A nanobody against a CRM domain-containing protein from Nitrosomonadaceae

The starting design is a nanobody (VHH) that rests its CDR2 and CDR3 loops on a patch of helices and loops in the target, a CRM domain-containing protein from Nitrosomonadaceae.

Target sequence: MLEITLAHRLSLRSLAHTINPTVIVSKKGLSENIIKELDQRLRNHELIKIRVLIDDRGTREVLFTEICESLMAAPIQHVGKILIIYRPKPEETKNLAKNKFFKKRELRRTKRSFQS

Starting design: QVQLVESGGGSVQAGGSLRLSCAASGNTSSIKVMGWFRQGPGKEREGVASISRRAGLTYYTDSVKGRFTISQDNAKNTIYLQMNSLKPEDTAMYFCAGGRYFLLEGNDPEDYAYWGRGTQVTVSS

All structures and outcomes here are computed predictions, and none is measured. Residues are numbered sequentially along each chain, without an antibody numbering scheme.

In the binder's CDR3, Y101, F102 and L104 lie against the target. The backbones of F102 and L104 hydrogen-bond to those of target L30 and K28, respectively, and binder D108 and D111 form salt bridges with that lysine. In CDR2, A55 and L57 rest on target V62, while R54 pairs with target E66.

Trial 1 makes F102T+L104M. Binder F102 touches target L30, V62, L63 and E66, and L104 touches target K27, I54 and T59. The variant's predicted affinity comes out ahead of the start, and both substitutions carry forward. T102 gives up some nonpolar contact but hydrogen-bonds to target E66, M104 adds contact with target K28, and binder R54 moves its salt bridge to target E69. The new hydrogen bonds may help, though neither substitution is isolated here.

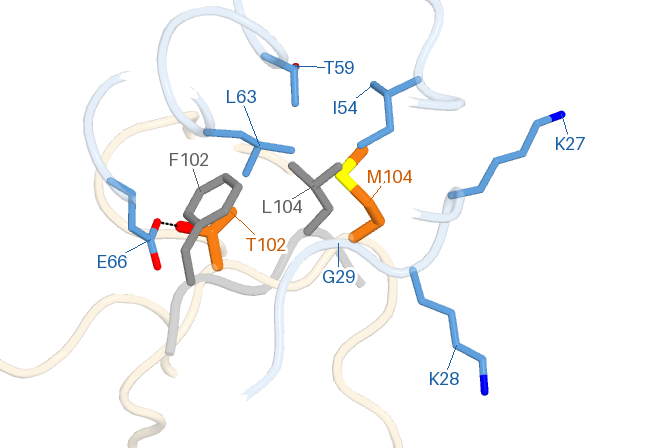
F102T+L104M near target K28, I54 and E66, with old side chains gray, new ones orange and target residues blue. Only one of the repeated predictions is pictured each time, with dashes for its possible hydrogen bonds; some don't hold up in repeat predictions, and the text doesn't count them.

Trial 2 makes L57T+Y101N+T102V. In the best design so far, L57 touches target T59, Y101 covers target L30, S31, E32 and I35, and T102 bonds to target E66. The binder is predicted to stick far less tightly. No reliable pose emerges, so the loss of the tyrosine ring is only a possible cause.

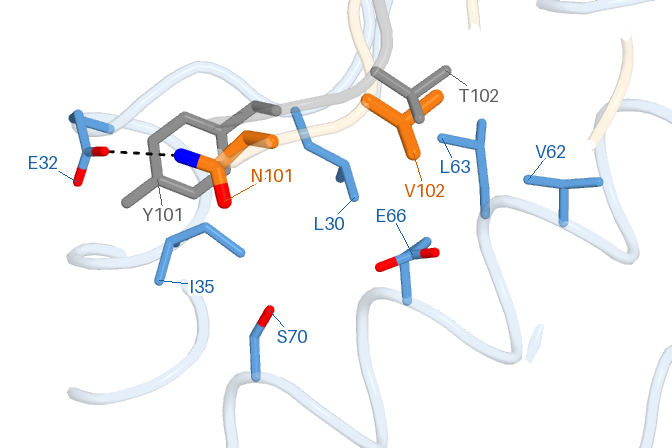
Y101N+T102V near target L30, E32, I35 and E66.

Trial 3 makes T102L+L103Y. Binder T102 meets target L63 and E66, while L103 only grazes target K28 and L30. The pair is classed as reducing predicted affinity. L102 lies against target L30 and E66, and Y103 against target L30 and S31. The hydrogen bonds to E66 disappear and binder M104 leaves target T59, losses that may outweigh the added contact.

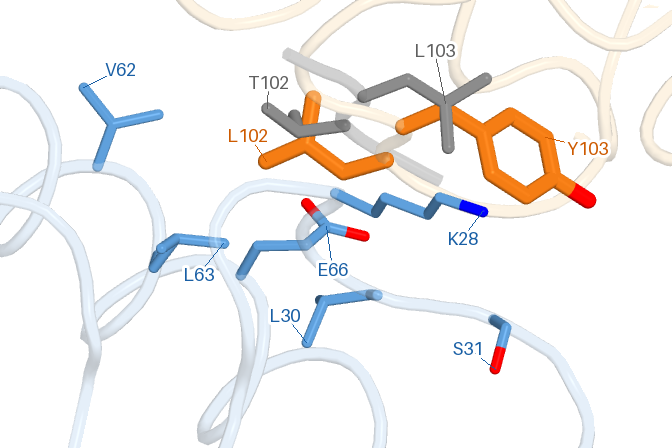
T102L+L103Y near target L30, S31 and E66.

Trial 4 makes Y101F+T102L, removing hydroxyls from the ring beside target E32 and from the side chain bonded to target E66. With these changes, the binder is expected to bind far worse. F101 keeps the tyrosine's neighbours, and L102 reaches target L30, V62, L63 and E66. Lost polar interactions may matter, but the contacts do not explain so large a drop.

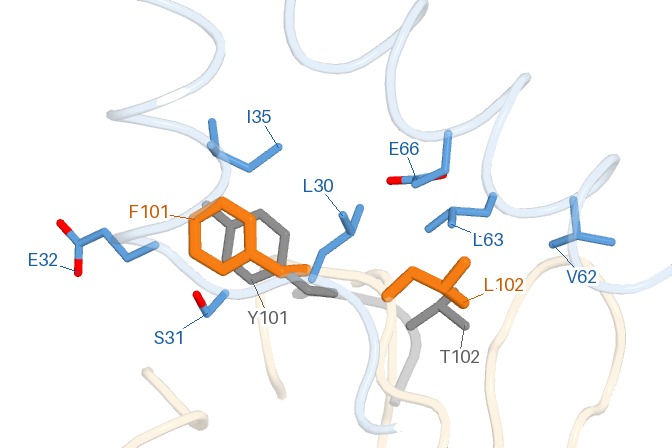
Y101F+T102L near target L30, E32, V62 and E66.

Trial 5 makes Y101F+L103Y, changing the ring over target L30 to E32 and the leucine that brushes target K28 and L30. The prediction marks this as probably a far worse binder. F101 again keeps its neighbours, Y103 meets target L30, and binder R100 gains a salt bridge with target E32. These contacts offer no explanation, although two large losses sharing Y101F suggest that the tyrosine hydroxyl matters.

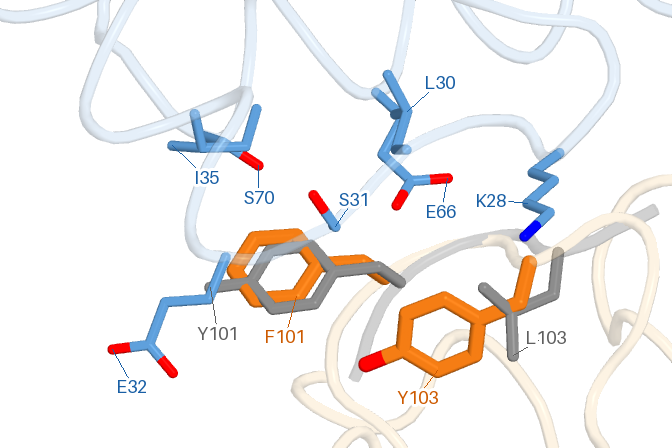
Y101F+L103Y near target L30, S31, E32 and I35.

Trial 6 makes R54L+L57D+Y101G. Binder R54 contacts target V62 and E69, L57 touches target T59, and Y101 covers the patch around target I35. Set against the best design so far, predicted affinity falls far behind. The variant cannot be placed with confidence. Removing a ring and making CDR2 more negative near an acidic helix could both contribute.

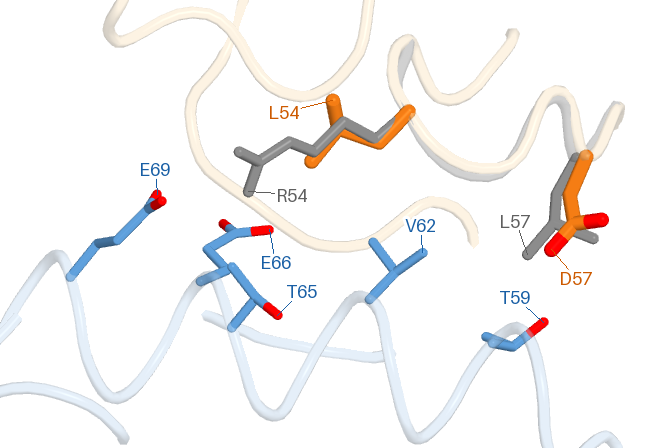
R54L+L57D, laid onto the earlier design's pose, near target T59, V62 and E69.

Trial 7 makes Y101E+M104K. The tyrosine lies against target L30 to E32 and I35, and the methionine against target K27, K28, I54 and T59. The modelled binder holds on far less tightly. There is no dependable pose, but in the earlier arrangement each new charge would face a like one, E101 near target E32 and K104 near the target lysines.

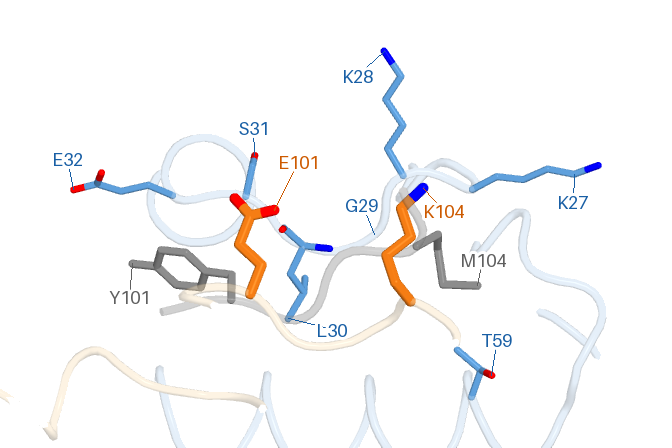
Y101E+M104K near target K27, K28 and E32.

Trial 8 makes R100H+Y101H+M104Q. Binder R100 only skims target E66, while Y101 and M104 cover the patches around target I35 and I54. The set ranks as strongly reducing predicted affinity. H100 stays peripheral, H101 hydrogen-bonds to target E32 but loses I35, and Q104 bonds to the backbone of target K27 but loses T59. The new polar bonds apparently fail to replace the lost packing.

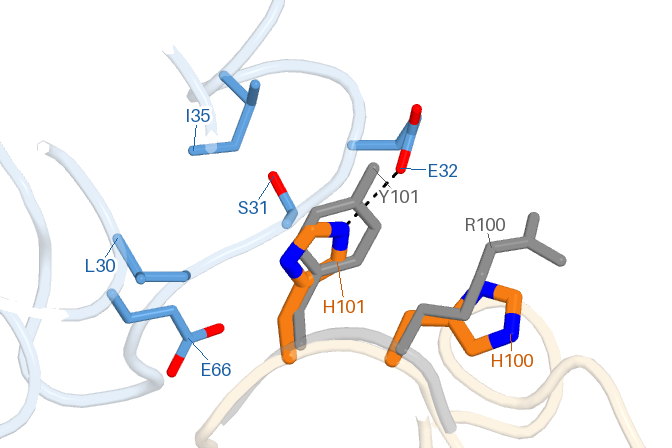
R100H+Y101H near target E32, I35 and E66.

Trial 9 makes L57V+R100G+M104Q. Binder L57 and M104 both touch target T59, and R100 hardly reaches target E66. Once these are made, binding is predicted to be far worse. V57 and G100 keep much the same contacts, but Q104 retains only target I54 and its backbone bond. As in trial 8, thinner packing at 104 is a plausible cause, though glycine may also loosen CDR3.

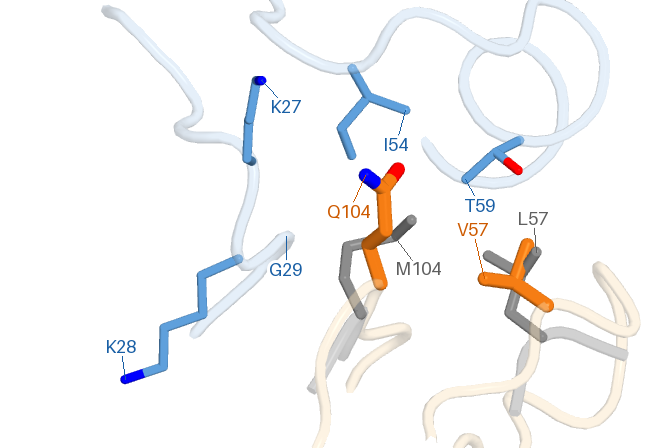
L57V+M104Q near target K27, I54 and T59.

Trial 10 makes M104L alone, where methionine touches target K27, K28, I54 and T59. The prediction suggests a neutral change, and the best design so far keeps M104. Leucine holds all those contacts except T59, so either nonpolar side chain seems to serve. This also points to F102T as the likely source of the gain in trial 1.

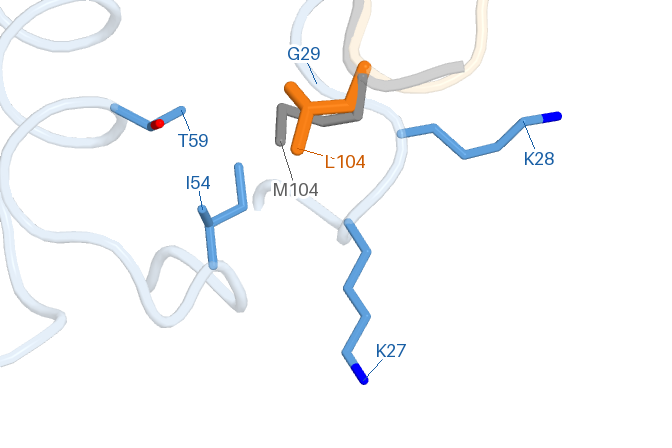
M104L near target K27, K28, I54 and T59.

Trial 11 makes L57K+T102F, replacing the leucine on target T59 and the threonine on target L63 and E66. Computed affinity comes out far behind the best design so far. K57 forms a salt bridge with target D56, while F102 lies against target T59 and V62 without the hydrogen bonds to E66. Either the new charge or the bulky ring could be responsible.

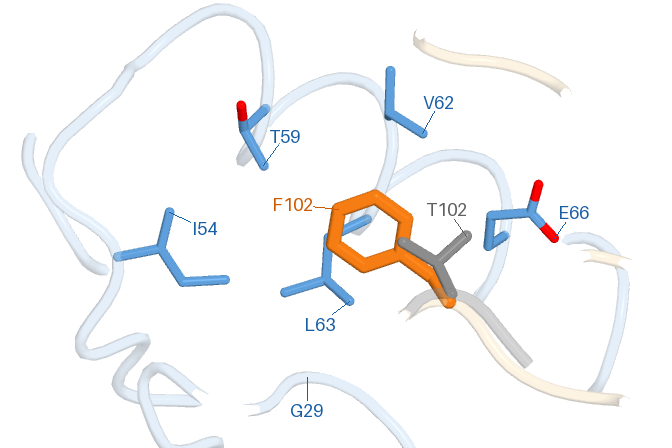
T102F near target T59, V62, L63 and E66.

Trial 12 makes T28V+T102L+M104L. Binder T28, in CDR1, has no steady target contact, T102 meets target L63 and E66, and M104 spans target K27, K28, I54 and T59. The binder is predicted to stick more tightly, and all three substitutions carry forward. L102 touches target L30, V62, L63 and E66, L104 now reaches target G29 and L63, and binder K32 pairs with target E66. The leucines may form a joint nonpolar surface over target L63. However, T102L loses in other combinations and M104L alone is neutral, so no single substitution earns the credit, and T28V may act indirectly.

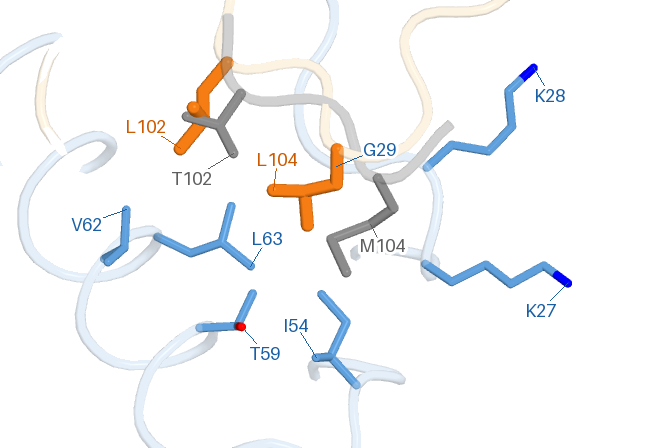
T102L+M104L near target G29, I54, V62 and L63.

Trial 13 makes V33T at a CDR1 position with no lasting target contact. With this substitution, the binder is expected to bind about equally well, and V33 stays. Threonine also makes no steady contact, which probably explains the indifference.

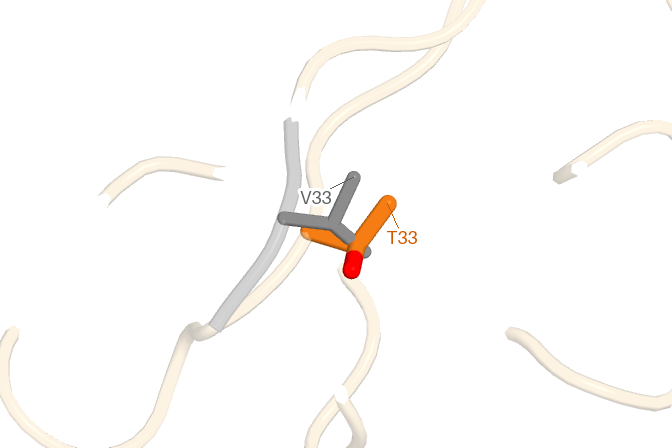
V33T, with no target residue close enough to be drawn.

Trial 14 makes A55G, removing a methyl group that rests on target V62. The prediction marks this as probably a better binder, and it becomes the best design so far. G55 scarcely reaches V62, but binder R54 settles along target V62, T65 and E66, giving up its salt bridge to E69. Glycine may provide the room or flexibility for that shift.

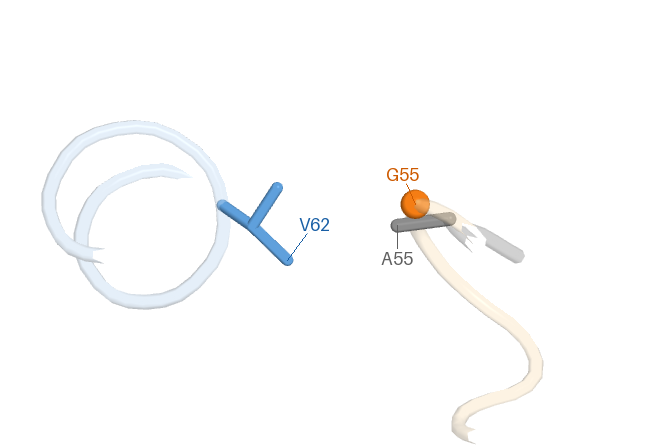
A55G beside target V62.

Trial 15 makes G55I+Y101N. Binder G55 grazes target V62, and Y101 covers target L30, S31, E32 and I35. Predicted affinity falls far behind the best design so far. I55 meets V62, N101 only brushes the tyrosine's former partners, and binder R54 loses its packing against target T65 and E66. Both sites probably contribute.

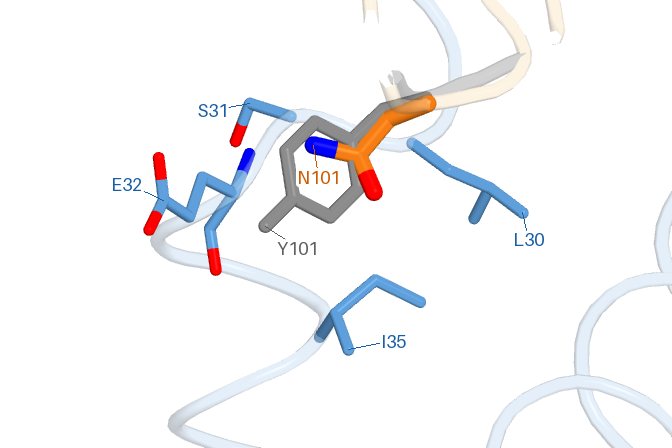
Y101N near target L30, S31, E32 and I35.

Trial 16 makes G55L alone, at the glycine beside target V62. The modelled binder sticks less tightly, so G55 stays. L55 gains target T59 and V62, but binder L57 loses both, and R54 no longer lies against target E66. A large side chain here appears to displace its neighbours.

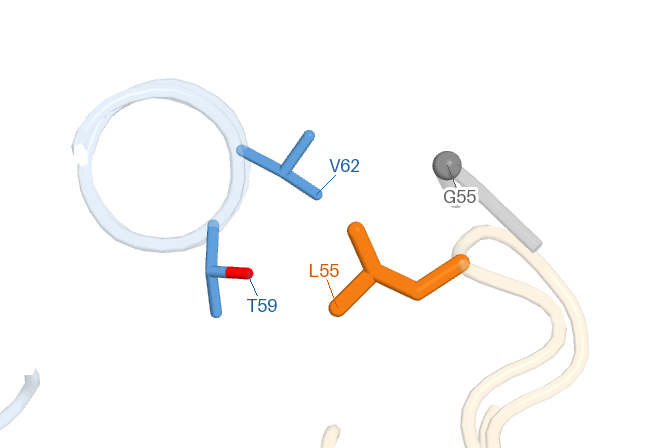
G55L near target T59 and V62.

The best design overall comes from trial 14 and differs from the start by T28V+A55G+F102L. It is predicted to bind far better than the start, with a confidently modelled interface.

Final design: QVQLVESGGGSVQAGGSLRLSCAASGNVSSIKVMGWFRQGPGKEREGVASISRRGGLTYYTDSVKGRFTISQDNAKNTIYLQMNSLKPEDTAMYFCAGGRYLLLEGNDPEDYAYWGRGTQVTVSS

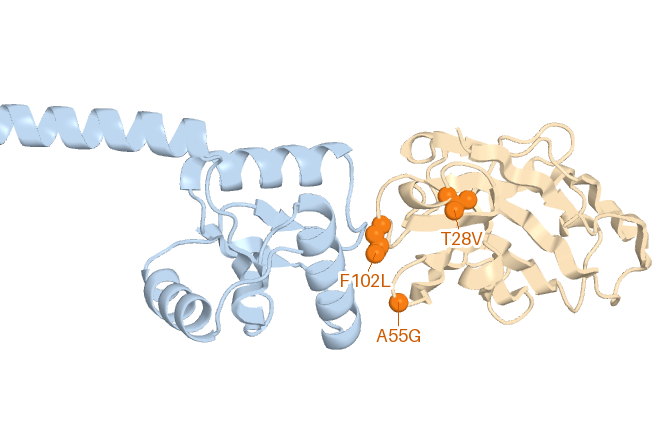
The final complex, with the target pale blue, the binder pale orange and side chains that differ from the start as orange spheres.

The predictions favor a binder whose CDR3 backbone pairs with target L30 and K28 through positions 102 and 104. They favor tyrosine at 101, over target L30, S31, E32 and I35. Every variant replacing it fares far worse, even with phenylalanine, although none changes it alone. Position 104 suits leucine or methionine against target I54, while variants with glutamine or lysine there fare poorly. Position 102 depends on context, taking threonine that bonds to target E66, or leucine when accompanied by binder V28 and L104.

Along the target helix bearing V62 and E66, the predictions favor glycine at binder position 55, with L57 on target T59 and V62, and the positive charges of binder K32 and R54 paired with target E66. Of these, only the glycine is tested in isolation. They disfavor bulk at 55 and, on the evidence of combined substitutions, polar or charged residues at 57, phenylalanine at 102 and tyrosine at 103.